# Antibody variants against a nuclear transport factor 2 family protein

The target is a nuclear transport factor 2 family protein from a Deltaproteobacteria bacterium.

Target sequence: MSQLSSDDRHAIGELLARYCFAIDHGRWSEFGAFFTEGCTLDFGKLMGTFTGQEGIARFAETLKASGVFMRHYTTNVVIRGDGGDGDGAHAESYVLAMTGAPGNLSQTTGRYEDDLVKIDGRWRIHVRRAVIELPGSER

Starting Fv, with heavy (HC) and light (LC) chains each numbered sequentially: VH: EVTLKESGPALVKPTQTLTLTCTFSGFPFDFPFDAIGWIRQPPGKALEWLANINAYDIKAYNPSLKNRLTISKDTSKNQVVLTMTNMDPVDTATYYCARAFPFTLDVWGQGTMVTVSS VL: DIQMTQSPSSLSASVGDRVTITCLASEDIYLLLAWYQQKPGKAPKLLIYAADELESGVPSRFSGSGSGTDYTLTISSLQPEDFATYYCQQGRNRYLTFGGGTKVEIK

Modelled complex:
Amino acid sequence: MSQLSSDDRHAIGELLARYCFAIDHGRWSEFGAFFTEGCTLDFGKLMGTFTGQEGIARFAETLKASGVFMRHYTTNVVIRGDGGDGDGAHAESYVLAMTGAPGNLSQTTGRYEDDLVKIDGRWRIHVRRAVIELPGSER
Amino acid sequence: EVTLKESGPALVKPTQTLTLTCTFSGFPFDFPFDAIGWIRQPPGKALEWLANINAYDIKAYNPSLKNRLTISKDTSKNQVVLTMTNMDPVDTATYYCARAFPFTLDVWGQGTMVTVSS
Amino acid sequence: DIQMTQSPSSLSASVGDRVTITCLASEDIYLLLAWYQQKPGKAPKLLIYAADELESGVPSRFSGSGSGTDYTLTISSLQPEDFATYYCQQGRNRYLTFGGGTKVEIK
Repeated sequence: MSQLSSDDRHAIGELLARYCFAIDHGRWSEFGAFFTEGCTLDFGKLMGTFTGQEGIARFAETLKASGVFMRHYTTNVVIRGDGGDGDGAHAESYVLAMTGAPGNLSQTTGRYEDDLVKIDGRWRIHVRRAVIELPGSER
Repeated sequence: EVTLKESGPALVKPTQTLTLTCTFSGFPFDFPFDAIGWIRQPPGKALEWLANINAYDIKAYNPSLKNRLTISKDTSKNQVVLTMTNMDPVDTATYYCARAFPFTLDVWGQGTMVTVSS
Repeated sequence: DIQMTQSPSSLSASVGDRVTITCLASEDIYLLLAWYQQKPGKAPKLLIYAADELESGVPSRFSGSGSGTDYTLTISSLQPEDFATYYCQQGRNRYLTFGGGTKVEIK
């Protein structure tokens, strides 16, 4: 039975944090590298589903065009192996998103449910499912 | 059900300022990717986008018309308002408001015809 | 801004025909393309978003394809209710632009 090392757990934590910084600071040129080729980024009915590297590019362009100020804080990250050869993992986390424009800042809370794979020594997101959890805020 | 309805004058004289109101319902307009836009269509001609405003007051204007357009919102009244200055007969068109999410116009109002003549 | 060149500007077709409409963007729009149908006297109606995703309630005879700068709307078997004007629209940035429209008329 393969186990995740401490180094694997730290690398996954770093990956999830770098996702947030890339979105928040517009580091779009490196954003695709956080994901696998066959990835899925699923925001449900809120923003829909983005598949593969072309989908990730569409997601990035959508956020760029919105012009919305954002800060994402991913916390309470729980990581476990997927029972494979130490190259697969699952993660759950909370996300707090501060969004808005100058003088008008709002909070949104939610969860990420992630499937991750290690490819050529690097962890990548294969599936990220985002669930928005505010009462009355579902679309 | 999401609905949008345009209101404003049917007739405007040249040089006057047009004010159009979009009244919306069926969504809270408080999410960062919610936007409402204005699109016009002269009789027999193509669609032309005018302006968008999102829930966080981020605005965009058609660059060829930006000096004539102002978009604003009043979320307490579920309204988005467009003003267009210095109206001319070539601005005669049907004016639509539509919900954008964020830049796909998924729900449209029925439109309001505005005629610009003396 | 991003210019959208739509062709043809009009076409005539018979019920049952396959109809293809093209839209060219002046730069890459990353699948951020929508197609709208407009019947005389009515507001436009969204058919396809994200280049190939059908809006709810749209018949499966409508399909979208393309990438980069080149996009296509196909109606596989034209029906009487499909005689309308069709518009593409790019949504890559906050500055939306439409194609010039394609009027589909009965032959």

All structures and binding effects described here come from computation, not experiment.

## CDR-H1, CDR-H3 and CDR-L1

Trial 1 makes HC Phe33Asp + HC Phe103Leu, in CDR-H1 and CDR-H3. The starting Fv has no reliable placement on the target, so its contacts are unknown. Predicted binding is weaker. The variant cannot be placed either, leaving the effect of removing these rings unexplained.

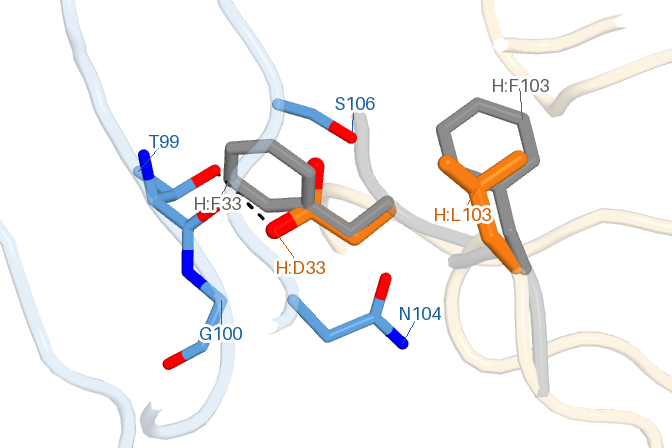
HC Phe33Asp + HC Phe103Leu (old side chains gray, new orange), with the old binder overlaid on the new pose near target Thr99, Gly100, Asn104 and Ser106 (blue). The close-ups each come from a single predicted structure, whose polar contacts are dashed; the description keeps to bonds found in a majority of the models.

Trial 2, again from the start, introduces two aromatic side chains with HC Arg99Tyr + LC Leu32Tyr, in CDR-H3 and CDR-L1. Predicted affinity falls, and no dependable contacts show why.

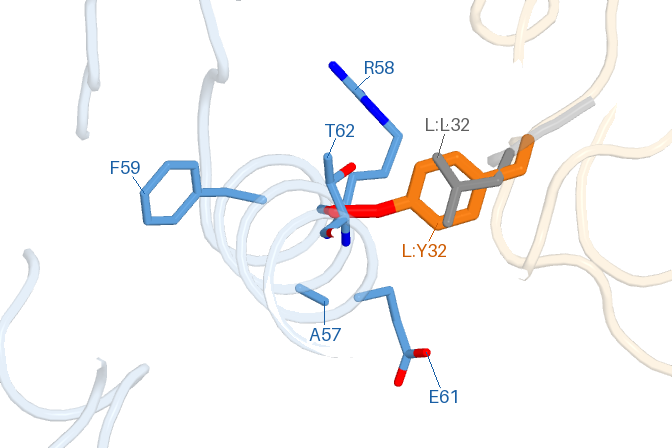
LC Leu32Tyr near target Arg58, Glu61 and Thr62.

Trial 3 tries a cationic and a branched side chain, HC Phe33Arg + HC Phe103Ile. This variant is expected to be a weaker binder than the start, and its placement remains uncertain.

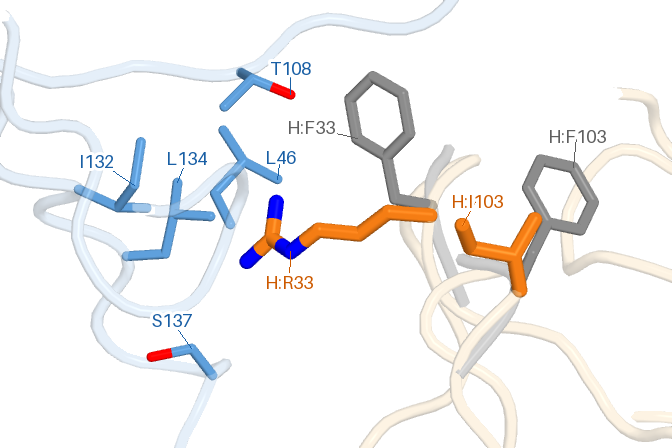
HC Phe33Arg + HC Phe103Ile, overlaid on the new pose near target Leu46, Ile132 and Leu134.

Trial 4 removes two CDR-H3 rings through HC Phe101Asp + HC Phe103Gly. Predicted binding is weaker, and without a settled pose the cause stays open.

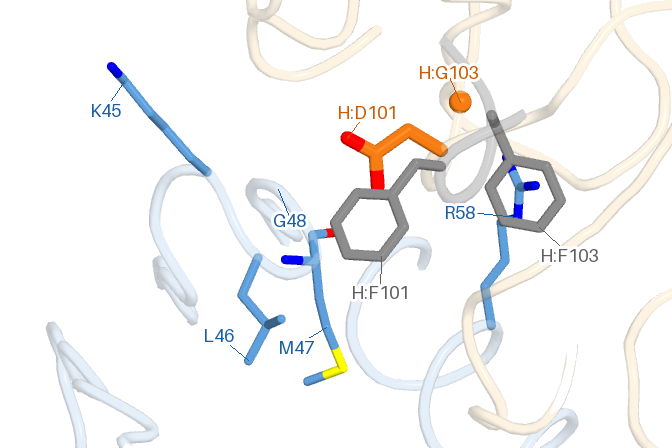
HC Phe101Asp + HC Phe103Gly, overlaid on the new pose near target Leu46, Met47 and Arg58.

Trial 5 makes CDR-L1 more acidic and less hydrophobic with LC Leu31Glu + LC Leu32Val. Predicted affinity falls, again without interpretable contacts. The start remains the parent sequence.

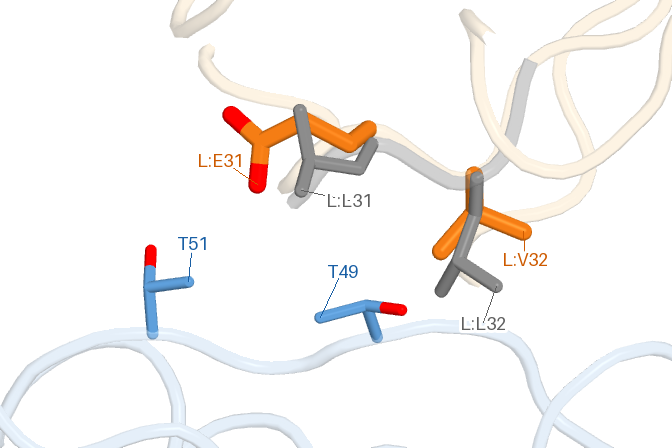
LC Leu31Glu + LC Leu32Val, overlaid on the new pose near target Thr49 and Thr51.

## CDR-H2 and CDR-H3

Trial 6 replaces an aromatic residue in each of these loops, HC Tyr56Arg + HC Phe101Leu. Predicted binding is much stronger, and the variant becomes the parent sequence. The Fv now has a defined pose, in which HC Arg56 hydrogen-bonds to target Thr99 and lies against it and Gly100, while HC Leu101 only grazes target Arg139. The smaller leucine may help CDR-H3 fit, but neither replacement is tested alone.

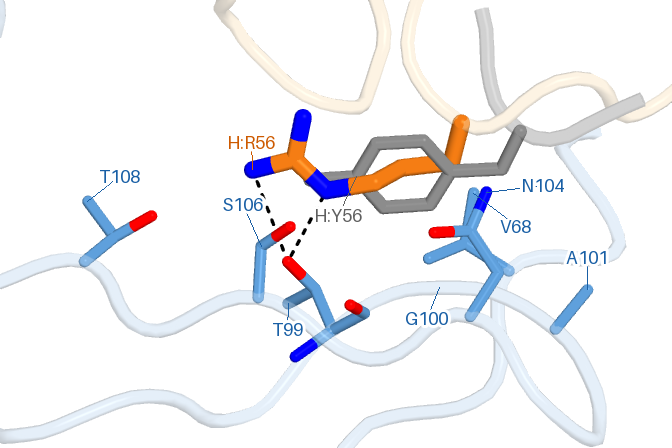
HC Tyr56Arg near target Thr99, Gly100, Asn104 and Ser106.

## The light-chain loops and CDR-H1

Trial 7 makes LC Leu32His + LC Arg94Glu. The leucine rests against Arg58 and Glu61 of a target helix, and the arginine, in CDR-L3, meets target Ala65. Predicted affinity falls sharply, so neither is kept. The pose becomes uncertain. Histidine may cover the aliphatic parts of the helix side chains poorly, and an added acid may be unfavorable near target Glu61.

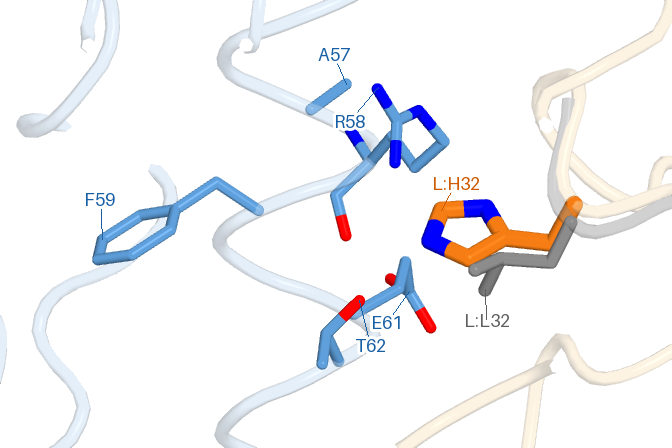
LC Leu32His, overlaid on the parent pose near target Arg58 and Glu61.

Trial 8 tests HC Phe31Met + LC Tyr30Asn. The phenylalanine sits on a hydrophobic patch of target Leu46, Met47, Ile132 and Leu134, and the tyrosine touches target Glu61. The variant is expected to be a much weaker binder and is dropped. It has no reliable placement, perhaps because one or both sites need a broad ring surface.

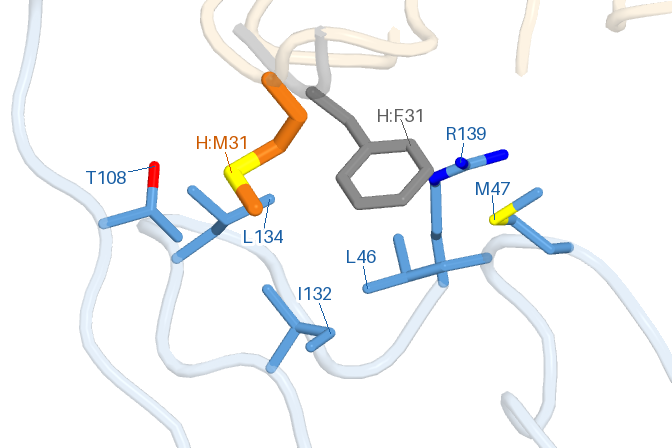
HC Phe31Met, overlaid on the parent pose near target Leu46, Met47, Ile132 and Leu134.

Trial 9, HC Phe31Leu + LC Arg94Asp, alters the contacts with that same patch and with target Ala65. Predicted binding is far weaker, and the parent sequence stands. The defined pose is lost again. Leucine may be an inadequate substitute for the ring, although the new LC acid could equally be responsible.

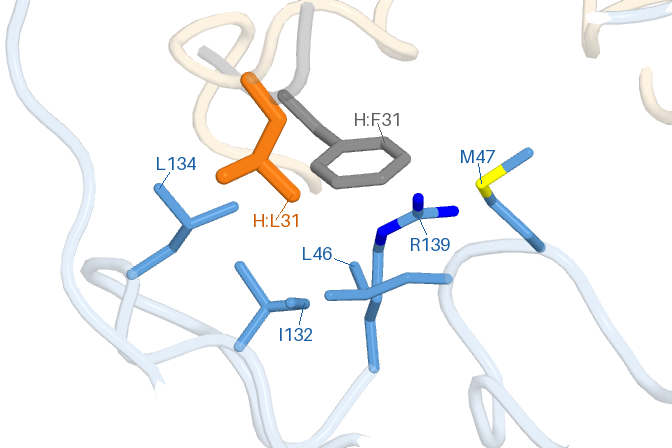
HC Phe31Leu, overlaid on the parent pose near target Leu46, Met47, Ile132 and Leu134.

## Contacts with the target strands, loops and helix end

Trial 10 makes HC Asp34Met + HC Arg56Tyr. The aspartate, in CDR-H1, forms a salt bridge with target Arg139, and the arginine hydrogen-bonds to target Thr99. Predicted affinity rises, and both replacements are carried forward.

HC Tyr56 lies against target Gly100, Asn104 and Ser106 and hydrogen-bonds to Ser106, whereas HC Met34 has no persistent partner. HC Pro32 gains contact with target Val68, and HC Phe103 with target Thr62. HC Arg99 is no longer close to the like-charged target Arg139. Better packing and less repulsion may therefore outweigh the lost salt bridge. Since tyrosine is the starting residue, the result also points indirectly to HC Leu101 as the useful change in trial 6.

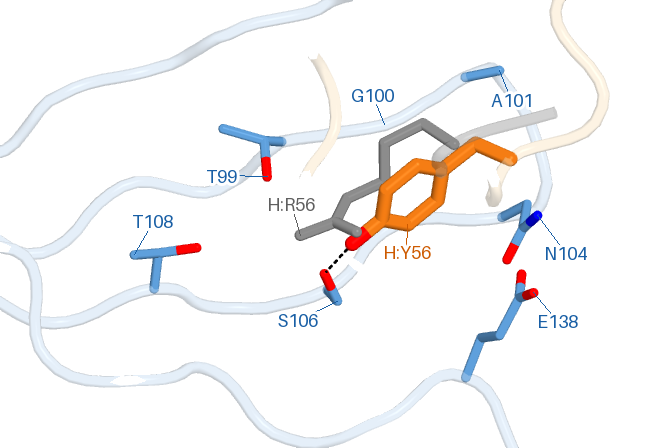
HC Arg56Tyr near target Thr99, Gly100, Asn104 and Ser106.

Trial 11 introduces HC Phe103Gly + LC Asn93Thr. The ring contacts target Thr62 and Ala65, while the CDR-L3 asparagine only brushes Ala65. Predicted binding is stronger, giving a new parent sequence. HC Gly103 makes no lasting contact, LC Thr93 stays marginal, and HC Met34 now reaches target Leu46. Removing bulk may let neighboring loops settle. The same glycine accompanies a loss in trial 4, so any benefit may depend on the surrounding residues.

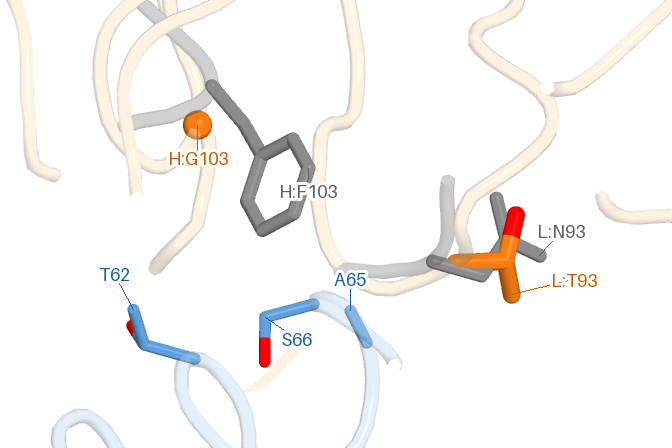
HC Phe103Gly + LC Asn93Thr near target Thr62, Ala65 and Ser66.

Trial 12 makes HC Tyr56Leu + LC Tyr30Trp. The HC tyrosine hydrogen-bonds to target Thr99 and Ser106, and the LC tyrosine rests on target Ala57 and Glu61. Predicted affinity falls steeply, and the pair is discarded. HC Leu56 touches target Val68, Thr99 and Gly100, but its side chain cannot hydrogen-bond to the strand hydroxyls, a plausible cause of the loss. LC Trp30 keeps the old partners, although LC Arg92 loses its packing against target Glu61.

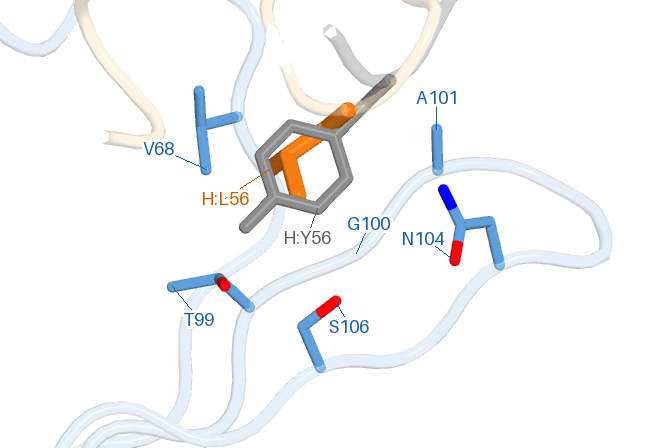
HC Tyr56Leu near target Val68, Thr99, Gly100 and Ser106.

Trial 13 tests HC Pro32Tyr + HC Ile58Val. Both old residues contact target Val68, and the CDR-H2 isoleucine also meets target Ala101. A much weaker binder is expected, so the parent sequence is unchanged. HC Tyr32 spans target Val68, Met70 and Thr99, and HC Val58 touches target Gly67 and Val68. However, HC Met34 leaves target Leu46, and HC Tyr56 loses its hydrogen bond to target Ser106. The larger ring may gain its contacts by displacing its neighbors.

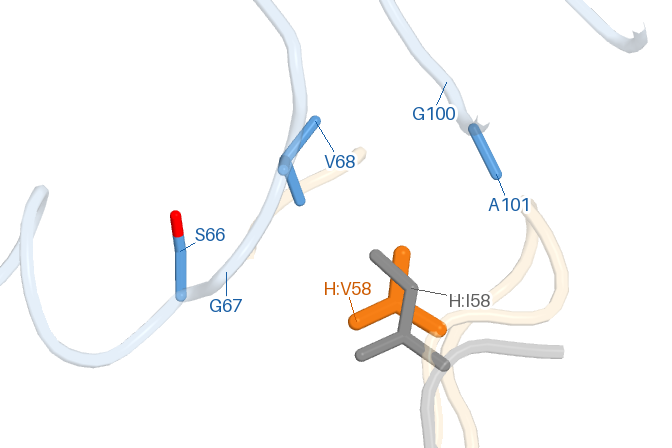
HC Ile58Val near target Gly67, Val68 and Ala101.

Trial 14 makes HC Ala55Gln + LC Arg94Trp, at positions that only skim target Asn104 and Ala65, respectively. Predicted affinity rises, and both join the parent sequence. HC Gln55 forms a backbone hydrogen bond with target Asn104, HC Pro32 shifts from target Val68 to Thr99, and LC Trp94 remains peripheral. The new bond may secure CDR-H2 against the target loop, though a contribution from the tryptophan cannot be excluded.

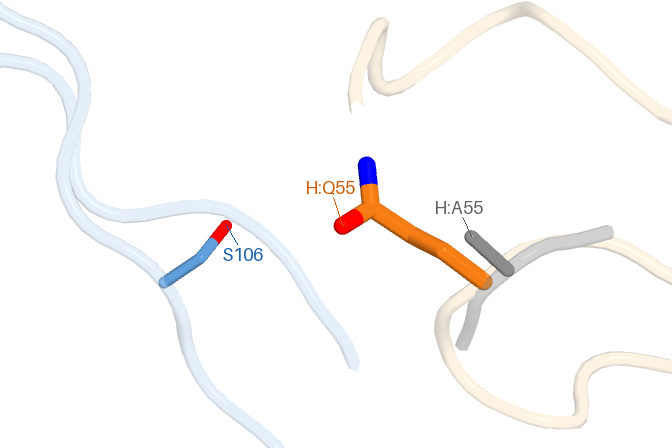
HC Ala55Gln near target Ser106.

## The helix face and the CDR-H2 edge

Trial 15 introduces LC Leu32Glu + LC Ala50Tyr. The leucine lies across target Arg58 and Glu61, and the alanine, in CDR-L2, touches Arg58. Predicted binding is far weaker, and neither replacement is retained. The Fv can no longer be placed reliably. Glutamate may be repelled by target Glu61 despite the nearby arginine, or tyrosine may crowd the helix.

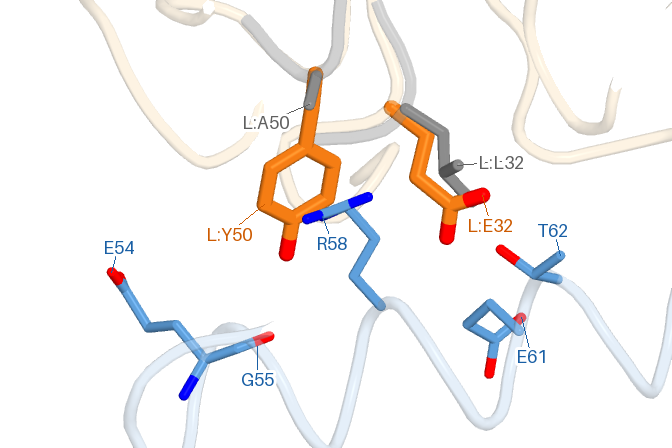
LC Leu32Glu + LC Ala50Tyr, overlaid on the parent pose near target Glu54, Arg58 and Glu61.

Trial 16 makes HC Gln55Ile + HC Pro102Val. The glutamine has the backbone hydrogen bond with target Asn104, and the CDR-H3 proline rests on target Thr62. Predicted affinity falls greatly, and the pair is dropped. HC Ile55 loses that bond and HC Tyr56 trades packing on target Ser106 for Val68, while HC Val102 adds target Met47. A looser CDR-H2, or a CDR-H3 without proline's rigidity, could explain the result.

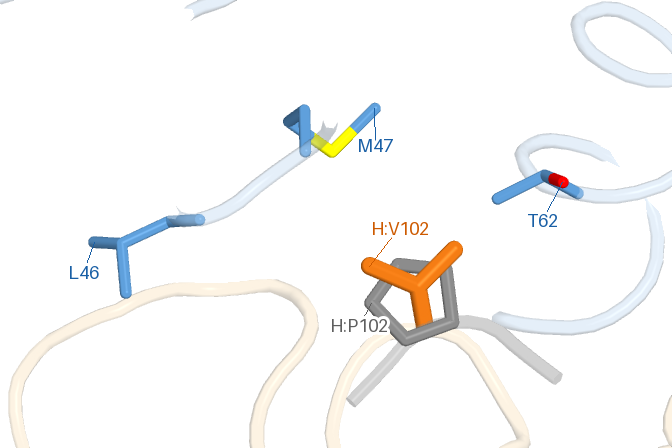
HC Pro102Val near target Leu46, Met47 and Thr62.

## The whole interface

The trial 14 variant ranks highest and is expected to be a much stronger binder than the start. It carries HC Asp34Met + HC Ala55Gln + HC Phe101Leu + HC Phe103Gly + LC Asn93Thr + LC Arg94Trp.

Final sequence: VH: EVTLKESGPALVKPTQTLTLTCTFSGFPFDFPFMAIGWIRQPPGKALEWLANINQYDIKAYNPSLKNRLTISKDTSKNQVVLTMTNMDPVDTATYYCARALPGTLDVWGQGTMVTVSS VL: DIQMTQSPSSLSASVGDRVTITCLASEDIYLLLAWYQQKPGKAPKLLIYAADELESGVPSRFSGSGSGTDYTLTISSLQPEDFATYYCQQGRTWYLTFGGGTKVEIK

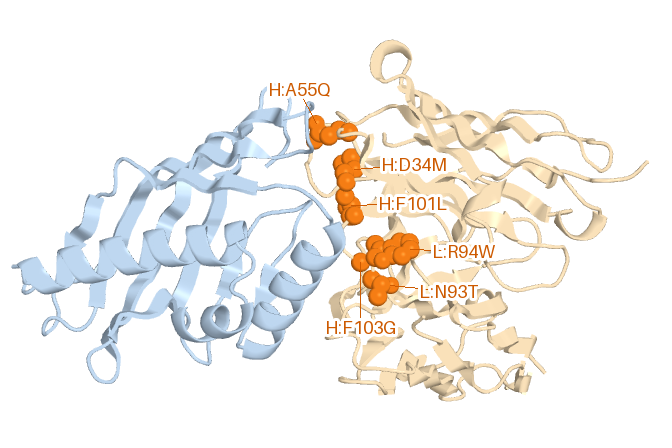
The final complex, with the target pale blue, the binder pale orange and side chains that differ from the start as orange spheres.

Because all replacements come in pairs, preferences at single positions are inferences. The predictions favor hydrophobic cover for the target's Leu46 and Met47 loop, supplied by an aromatic HC Phe31 with HC Met34 and HC Leu101. HC Phe33 extends this cover across target Met47, Leu63, Ser66, Val68 and Met70, and HC Ile58 meets target Val68 and Ala101. Around target Thr99, Asn104 and Ser106, they favor hydrogen bonding, provided by HC Tyr56 and HC Gln55.

Along the target helix, the favored design places compact nonpolar residues: LC Leu31 on Glu54, LC Leu32 and LC Ala50 on Arg58, and HC Pro102 on Thr62. Target Glu61 is met by LC Leu32, the LC Tyr30 ring and a salt bridge from LC Arg92, while HC position 103 needs no side chain. The predictions argue against acids at LC positions 32 and 94, a purely aliphatic residue at HC position 56, bulk at HC position 32 or LC position 50, and loss of the HC Phe31 ring or HC Pro102.